# Substitutions in a minibinder against a non-heme iron oxygenase ferredoxin subunit

The target is the ferredoxin subunit of a non-heme iron oxygenase from Alphaproteobacteria.

Target sequence: MSRTGHVELWITVATQSKLAPGQILGLRIGDRHIAIYNVDGEYFATNNVCTHAFALLHEGYLDGHVIECPLHGGCFDIRNGEGLGAPIIHDLKTYETRIVGDDIQIRLPSE

Starting binder, the first baseline: PPLPGYEFIEEEKTIQLVDAIDKNGKKRRLWVFVTFDIYESKKGHTPVLINLKILGEAPVENQ

Computed backbone of the complex, before any changes:
Amino acid sequence: MSRTGHVELWITVATQSKLAPGQILGLRIGDRHIAIYNVDGEYFATNNVCTHAFALLHEGYLDGHVIECPLHGGCFDIRNGEGLGAPIIHDLKTYETRIVGDDIQIRLPSE
Amino acid sequence: PPLPGYEFIEEEKTIQLVDAIDKNGKKRRLWVFVTFDIYESKKGHTPVLINLKILGEAPVENQ
């Protein structure tokens, strides 16, 4: 590679005004569906597609750090992606988030 | 539209100065051109990244 390759990028995806406490922002980056959660000013990010069936988690129900899928009620801990019982078998992928000024950024893995 | 039931609102094109980590683990700063298509549903706006192009590394002070 004649130039230095880039493995990870911190991309701004929204401003804080677009994601109030208790809300979930759904977004897509290429083939990745991503959900970003604001829990009392702390931000978390996971895959937005439930691991049990195709449903978008940002359309589900957030209670504390638990996201409930709107389709079959499967639950996950948004802090680490852990499935919290049946019907969930597989955990969610998570992404790192940060706030820079007013910007909500996520750390995208390699291309 | 890329999501069922979502309506296209607008396309946003921006240039961001972003932090990056190269293959050797070294931190870099890059200018990137980013295009989002913004959709709306009952849950609010949903950005969809449709293009990300690295324009170049940020200028450094004279070395």

All structures and effects on binding here are a model's predictions, presumably reasonable guesses, and none has been measured.

## Gln16Glu

Gln16Glu brings a large predicted loss. Gln16, in the binder's first strand, rests against target Thr12 and hydrogen-bonds to its backbone, whereas the mutant cannot be docked with confidence. Glutamate has nearly the same shape but is charged and lacks the amide's donor group, so losing that bond is a plausible cause.

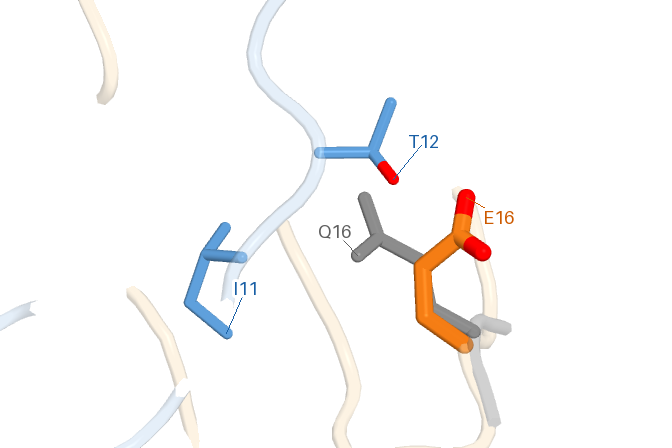
Gln16Glu overlaid on the baseline pose near Ile11 and Thr12, with the old side chain gray, the new one orange and target residues blue. The close-ups each come from a single predicted structure, whose polar contacts are dashed; the description keeps to bonds found in a majority of the models.

## Val48Gln

Val48Gln is predicted to be tolerated, with no advantage. Both side chains lie against target Arg28 from the binder's third strand, and binder Lys43 picks up a contact with target His58. The position seems able to accept a polar group, but the baseline keeps valine.

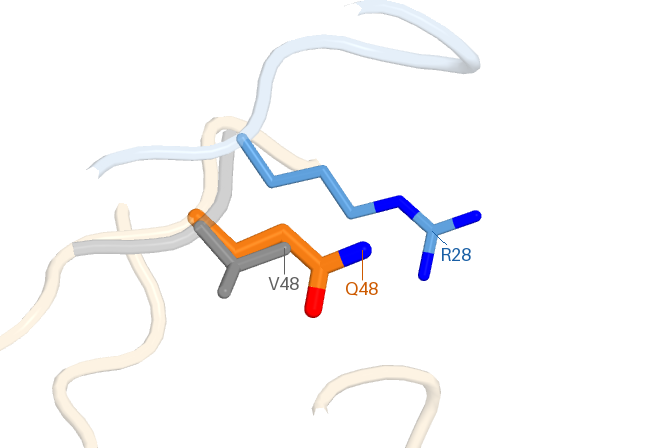
Val48Gln beside target Arg28.

## Ala20Arg

Predicted binding is weaker with Ala20Arg. The first-strand alanine sits against target His6, and with arginine the model settles on no reliable arrangement. Its neighbors, binder Asp19 and Ile21, both pair with the target's backbone, so a long, charged side chain may hinder that close approach.

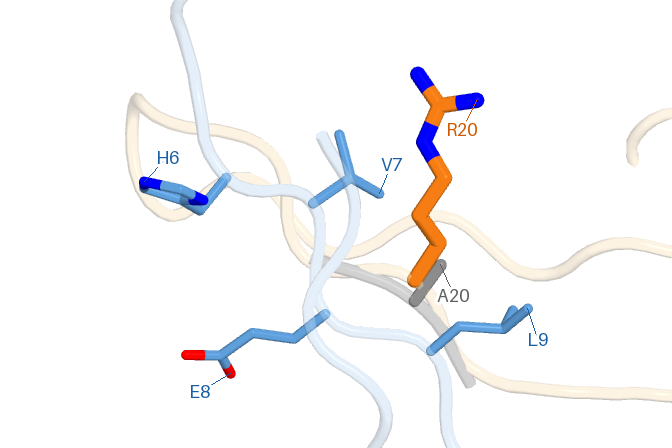
Ala20Arg with target His6, Val7, Glu8 and Leu9.

## Tyr6Leu/Ala20Val

The Tyr6Leu/Ala20Val mutant scores far below the baseline, and its placement is uncertain. Binder Tyr6, in the first strand, hydrogen-bonds to His58 and Glu59 on a target helix, which a leucine side chain cannot do. Valine meanwhile adds branched bulk beside target His6. Either substitution, or both, could be responsible.

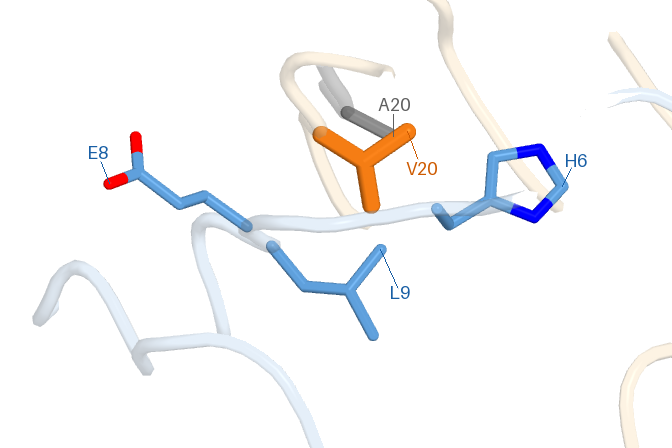
Ala20Val overlaid on the baseline pose near target His6, Glu8 and Leu9.

## Ala20Glu/Val48Met

Ala20Glu/Val48Met is much less likely to bind, by the model. No dependable complex emerges to show what becomes of the old contacts with target His6 and Arg28. Since position 48 accepts glutamine and every enlargement of Ala20 so far accompanies a loss, I suspect the glutamate, though methionine is not tested alone.

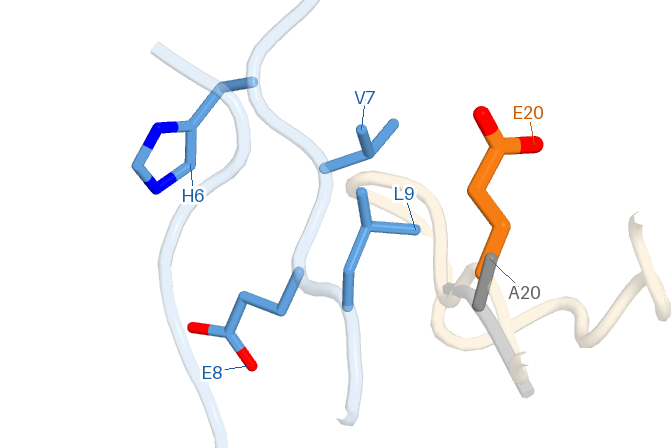
Ala20Glu with target His6, Val7, Glu8 and Leu9.

## Asp19Ser

Asp19Ser leaves predicted binding about where it was. Binder Asp19 pairs backbone to backbone with target Trp10, leans on that residue and forms a salt bridge with target Arg98. Serine keeps the backbone bond and hydrogen-bonds to Arg98, which suggests that a neutral polar group can stand in for the charge. The baseline retains aspartate.

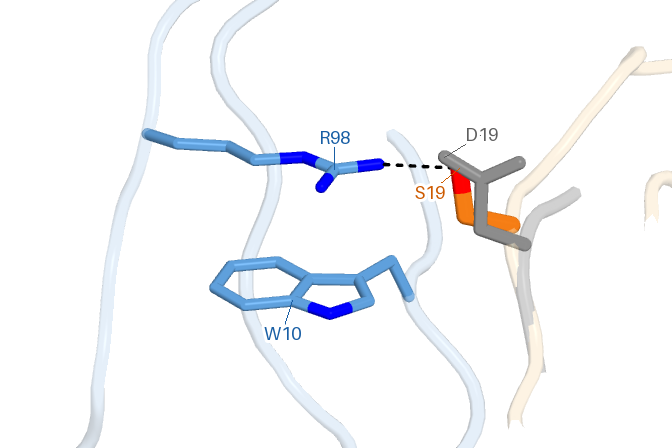
Asp19Ser with target Trp10 and Arg98.

## Asp19Pro

Asp19Pro is predicted to be damaging, and the binder no longer has a well-defined position. Proline lacks a backbone NH, fits poorly in a strand and offers target Arg98 no polar side chain. Set beside the serine result, this suggests that the pairing with target Trp10 matters more than the charge.

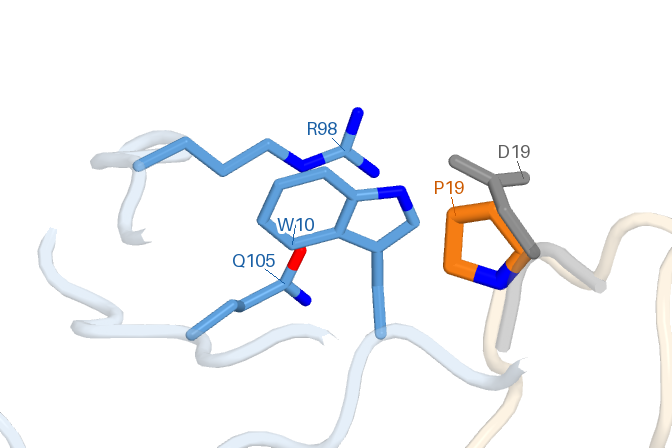
Asp19Pro with target Trp10, Arg98 and Gln105.

## Phe36Tyr/Ile54Gln

Phe36Tyr/Ile54Gln gives a predicted loss, without a trustworthy model of the complex. Phe36, in the binder's second strand, contacts target Val13, while third-strand Ile54 only grazes target His6. Both substitutions add polarity. A hydroxyl may be unwelcome near the valine, or glutamine may unsettle the binder's own sheet; this mutant cannot separate the two.

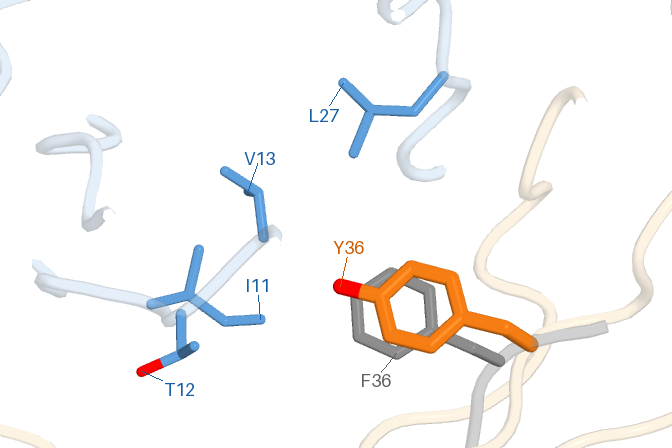
Phe36Tyr with target Ile11, Thr12, Val13 and Leu27.

## Thr46Ile

Thr46Ile produces a large predicted gain and becomes the baseline. In the binder's third strand, threonine lies against target Gly26, while isoleucine also reaches Leu27 and His58. It keeps the strand-friendly β-branch and trades a hydroxyl for more hydrocarbon, which probably covers this patch better, as glycine leaves room for a neighbor's side chain. Binder Ser41 and Lys42 also gain hydrogen bonds to target His58 and Glu59, respectively, although binder Tyr6 loses its bond to His58.

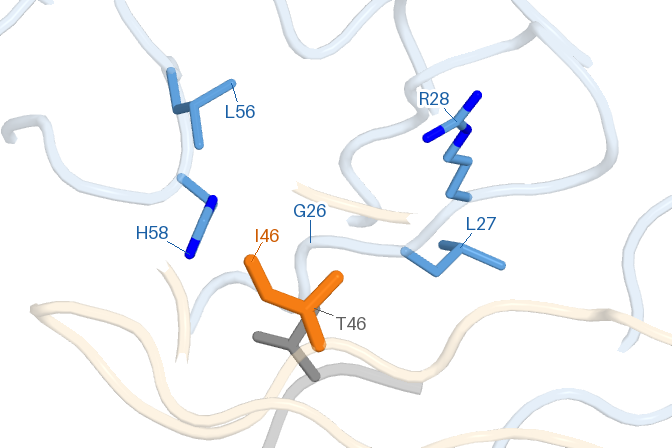
Thr46Ile with target Gly26, Leu27, Arg28, Leu56 and His58.

## Phe36Ala/Lys42Glu

With Phe36Ala/Lys42Glu, predicted binding is far weaker and the docking becomes unreliable. Alanine removes the ring that meets target Val13. Lys42, in a binder loop, touches target Glu59 and shares a backbone hydrogen bond with it, so glutamate here would put like charges together. Lost packing and repulsion are both reasonable explanations.

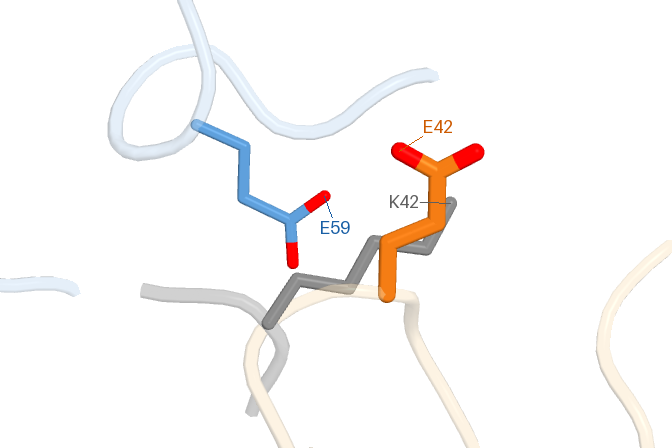
Lys42Glu beside target Glu59.

## Lys23His/Lys43Arg

Lys23His/Lys43Arg comes out as a large predicted loss. Both positions lie in binder loops. Lys23 has no stable contact in this baseline, while histidine hydrogen-bonds to the backbone of target Gly5. Arg43 preserves lysine's contact with target Glu59 and its bond to the Gly60 backbone. Binder Lys42 does lose its bond to Glu59, but the contacts hardly explain so large a drop.

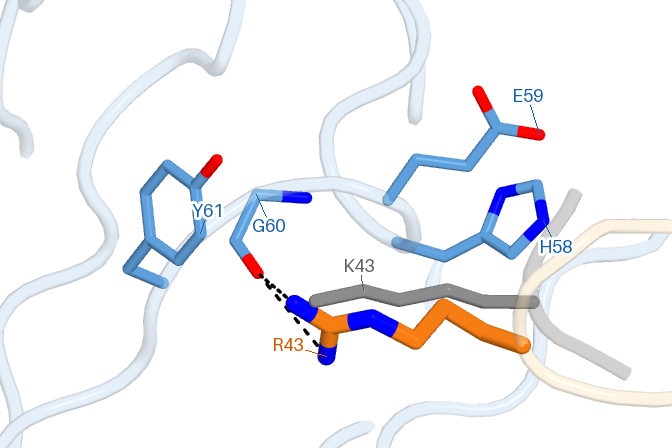
Lys43Arg with target His58, Glu59, Gly60 and Tyr61.

## Lys23Glu/Pro47Phe

Lys23Glu/Pro47Phe is predicted to be advantageous, and both substitutions are carried forward. Glu23 settles against target Gly5, where lysine had no lasting partner. In the third strand, Phe47 keeps proline's contact with target Leu25 and its backbone bond to Arg28, gives up the Leu27 contact and adds a backbone bond to Gly26. Binder His45 now pairs with Gly26 too. Replacing proline frees a backbone NH, which could extend the pairing between the two proteins, but neither substitution can take the credit alone.

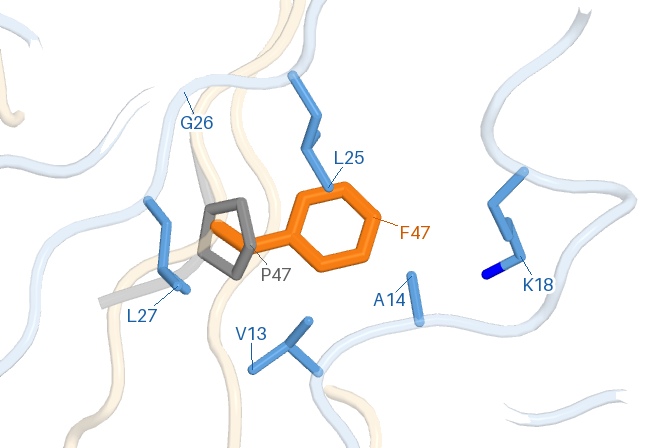
Pro47Phe with target Val13, Ala14, Lys18, Leu25, Gly26 and Leu27.

## Gln16Met

Gln16Met scores far below the new baseline, and the model cannot place it convincingly. Methionine is about as long and flexible as glutamine but cannot replace its hydrogen bond to the backbone of target Thr12. As with glutamate, similar size appears to be insufficient.

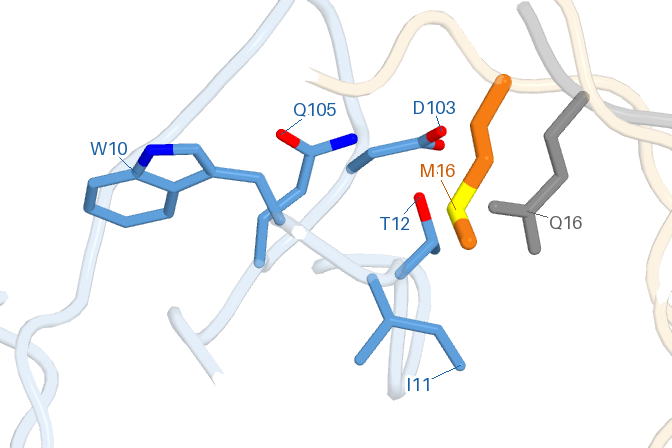
Gln16Met with target Trp10, Ile11, Thr12, Asp103 and Gln105.

## Gln16His

The model makes Gln16His much less likely to bind. Histidine still touches target Thr12, but it hydrogen-bonds to target Asp103 and the bond to the Thr12 backbone is gone. With acidic, nonpolar and aromatic replacements all faring badly, the likeliest reading is that this site needs the particular reach and geometry of the glutamine amide.

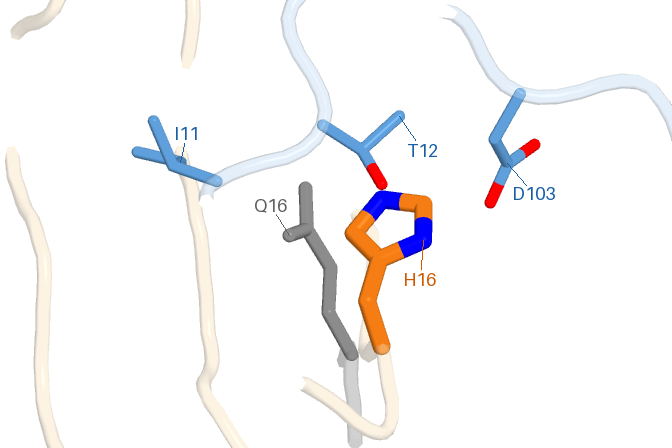
Gln16His with target Ile11, Thr12 and Asp103.

## His45Phe

His45Phe makes no appreciable difference to predicted binding, so histidine stays. This third-strand residue engages target Gly26 through its backbone, and phenylalanine keeps that bond. The identity of the ring seems to matter little in this pose.

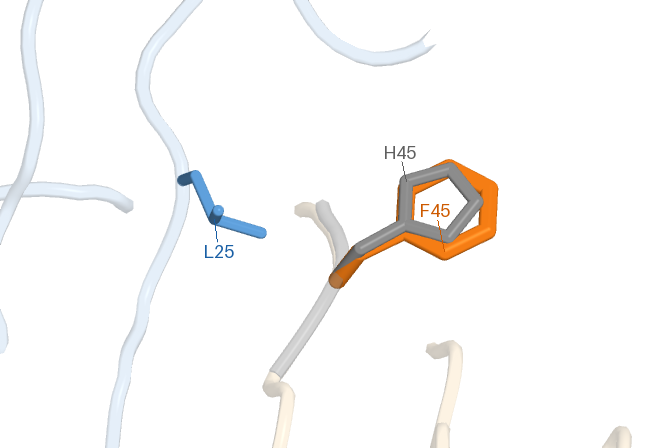
His45Phe near target Leu25.

## Leu49Ile

Predicted binding is stronger with Leu49Ile, which joins the baseline. Leucine pairs with the backbone of target Arg28 and touches Ile29, whereas isoleucine simply lies against Arg28, and the pose shifts. The third strand appears to slip by one residue: binder Val48 now pairs with target Gly26 and Arg28, and binder Ile50 with Arg28.

Binder Val18 gains contacts with target Leu9 and Ile11, while binder His45 loses its bond to Gly26 and Ile46 leaves His58. The gain probably reflects this overall reseating, perhaps helped by isoleucine's preference for strands.

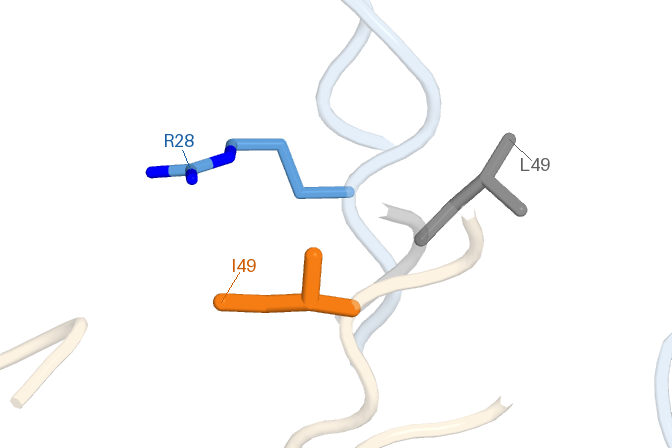
Leu49Ile near target Arg28, with the previous binder overlaid on the new pose.

## Ile49Glu

Ile49Glu is predicted to be neutral, and the baseline keeps isoleucine. Glutamate maintains the contact with target Arg28 and adds a salt bridge to it. The ion pair may only repay the cost of shedding water and losing some strand propensity. Evidently this position need not be hydrophobic or β-branched to hold the predicted gain.

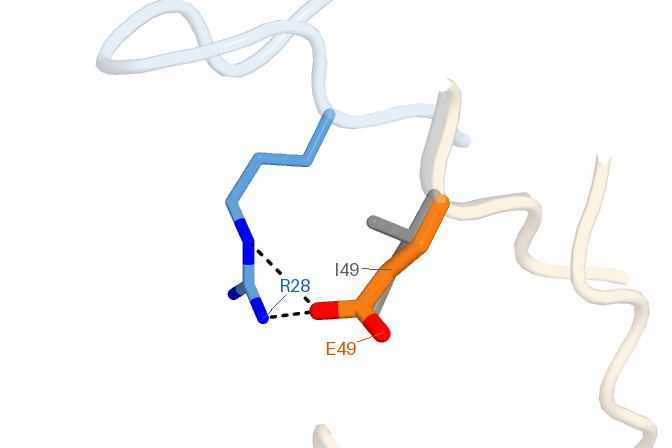
Ile49Glu beside target Arg28.

## The resulting design

The best design is Lys23Glu/Thr46Ile/Pro47Phe/Leu49Ile. Its predicted binding is far stronger than that of the starting binder, and its interface is modelled with confidence.

Final sequence: PPLPGYEFIEEEKTIQLVDAIDENGKKRRLWVFVTFDIYESKKGHIFVIINLKILGEAPVENQ

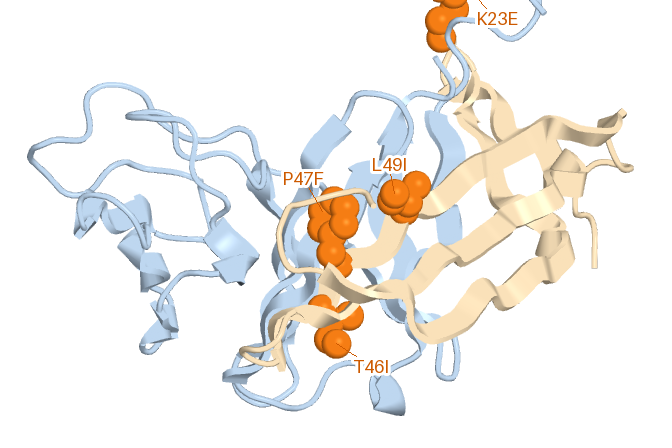
The whole final complex, with the target pale blue, the binder pale orange and side chains that differ from the start as orange spheres.

## What this target wants from a binder

The predictions favor a binder that pairs its backbone with two target strands. Along the first, binder Asp19 and Ile21 bond to target Trp10 and Glu8, and binder Val18 covers target Leu9 and Ile11. Position 16 wants glutamine for the backbone of target Thr12. Position 19 takes aspartate or serine facing target Arg98, and position 20 seems best left as alanine.

Along the other target strand, from Leu25 to Ile29, the model favors a largely hydrophobic partner with its backbone free to pair. Isoleucine at binder position 46 gives the clearest single predicted gain. Phe47, which arrives together with Glu23, ends up against target Gly26 through Arg28 and His33, while binder Ile50 and Leu52 cover nonpolar target residues including Ile29. Position 49 accepts isoleucine or glutamate beside target Arg28. Positions 45 and 48 each tolerate a substitution, though only tested before the pose shifts.

Binder Phe36 against target Val13, and binder Tyr6 against target His58 and Glu59, look worth keeping, although they are changed only in double mutants. The predictions argue against replacing Gln16, placing proline at 19 or enlarging Ala20 and, less certainly, against an acidic residue beside target Glu59. They also caution against assuming that an added salt bridge or hydrogen bond will improve a design.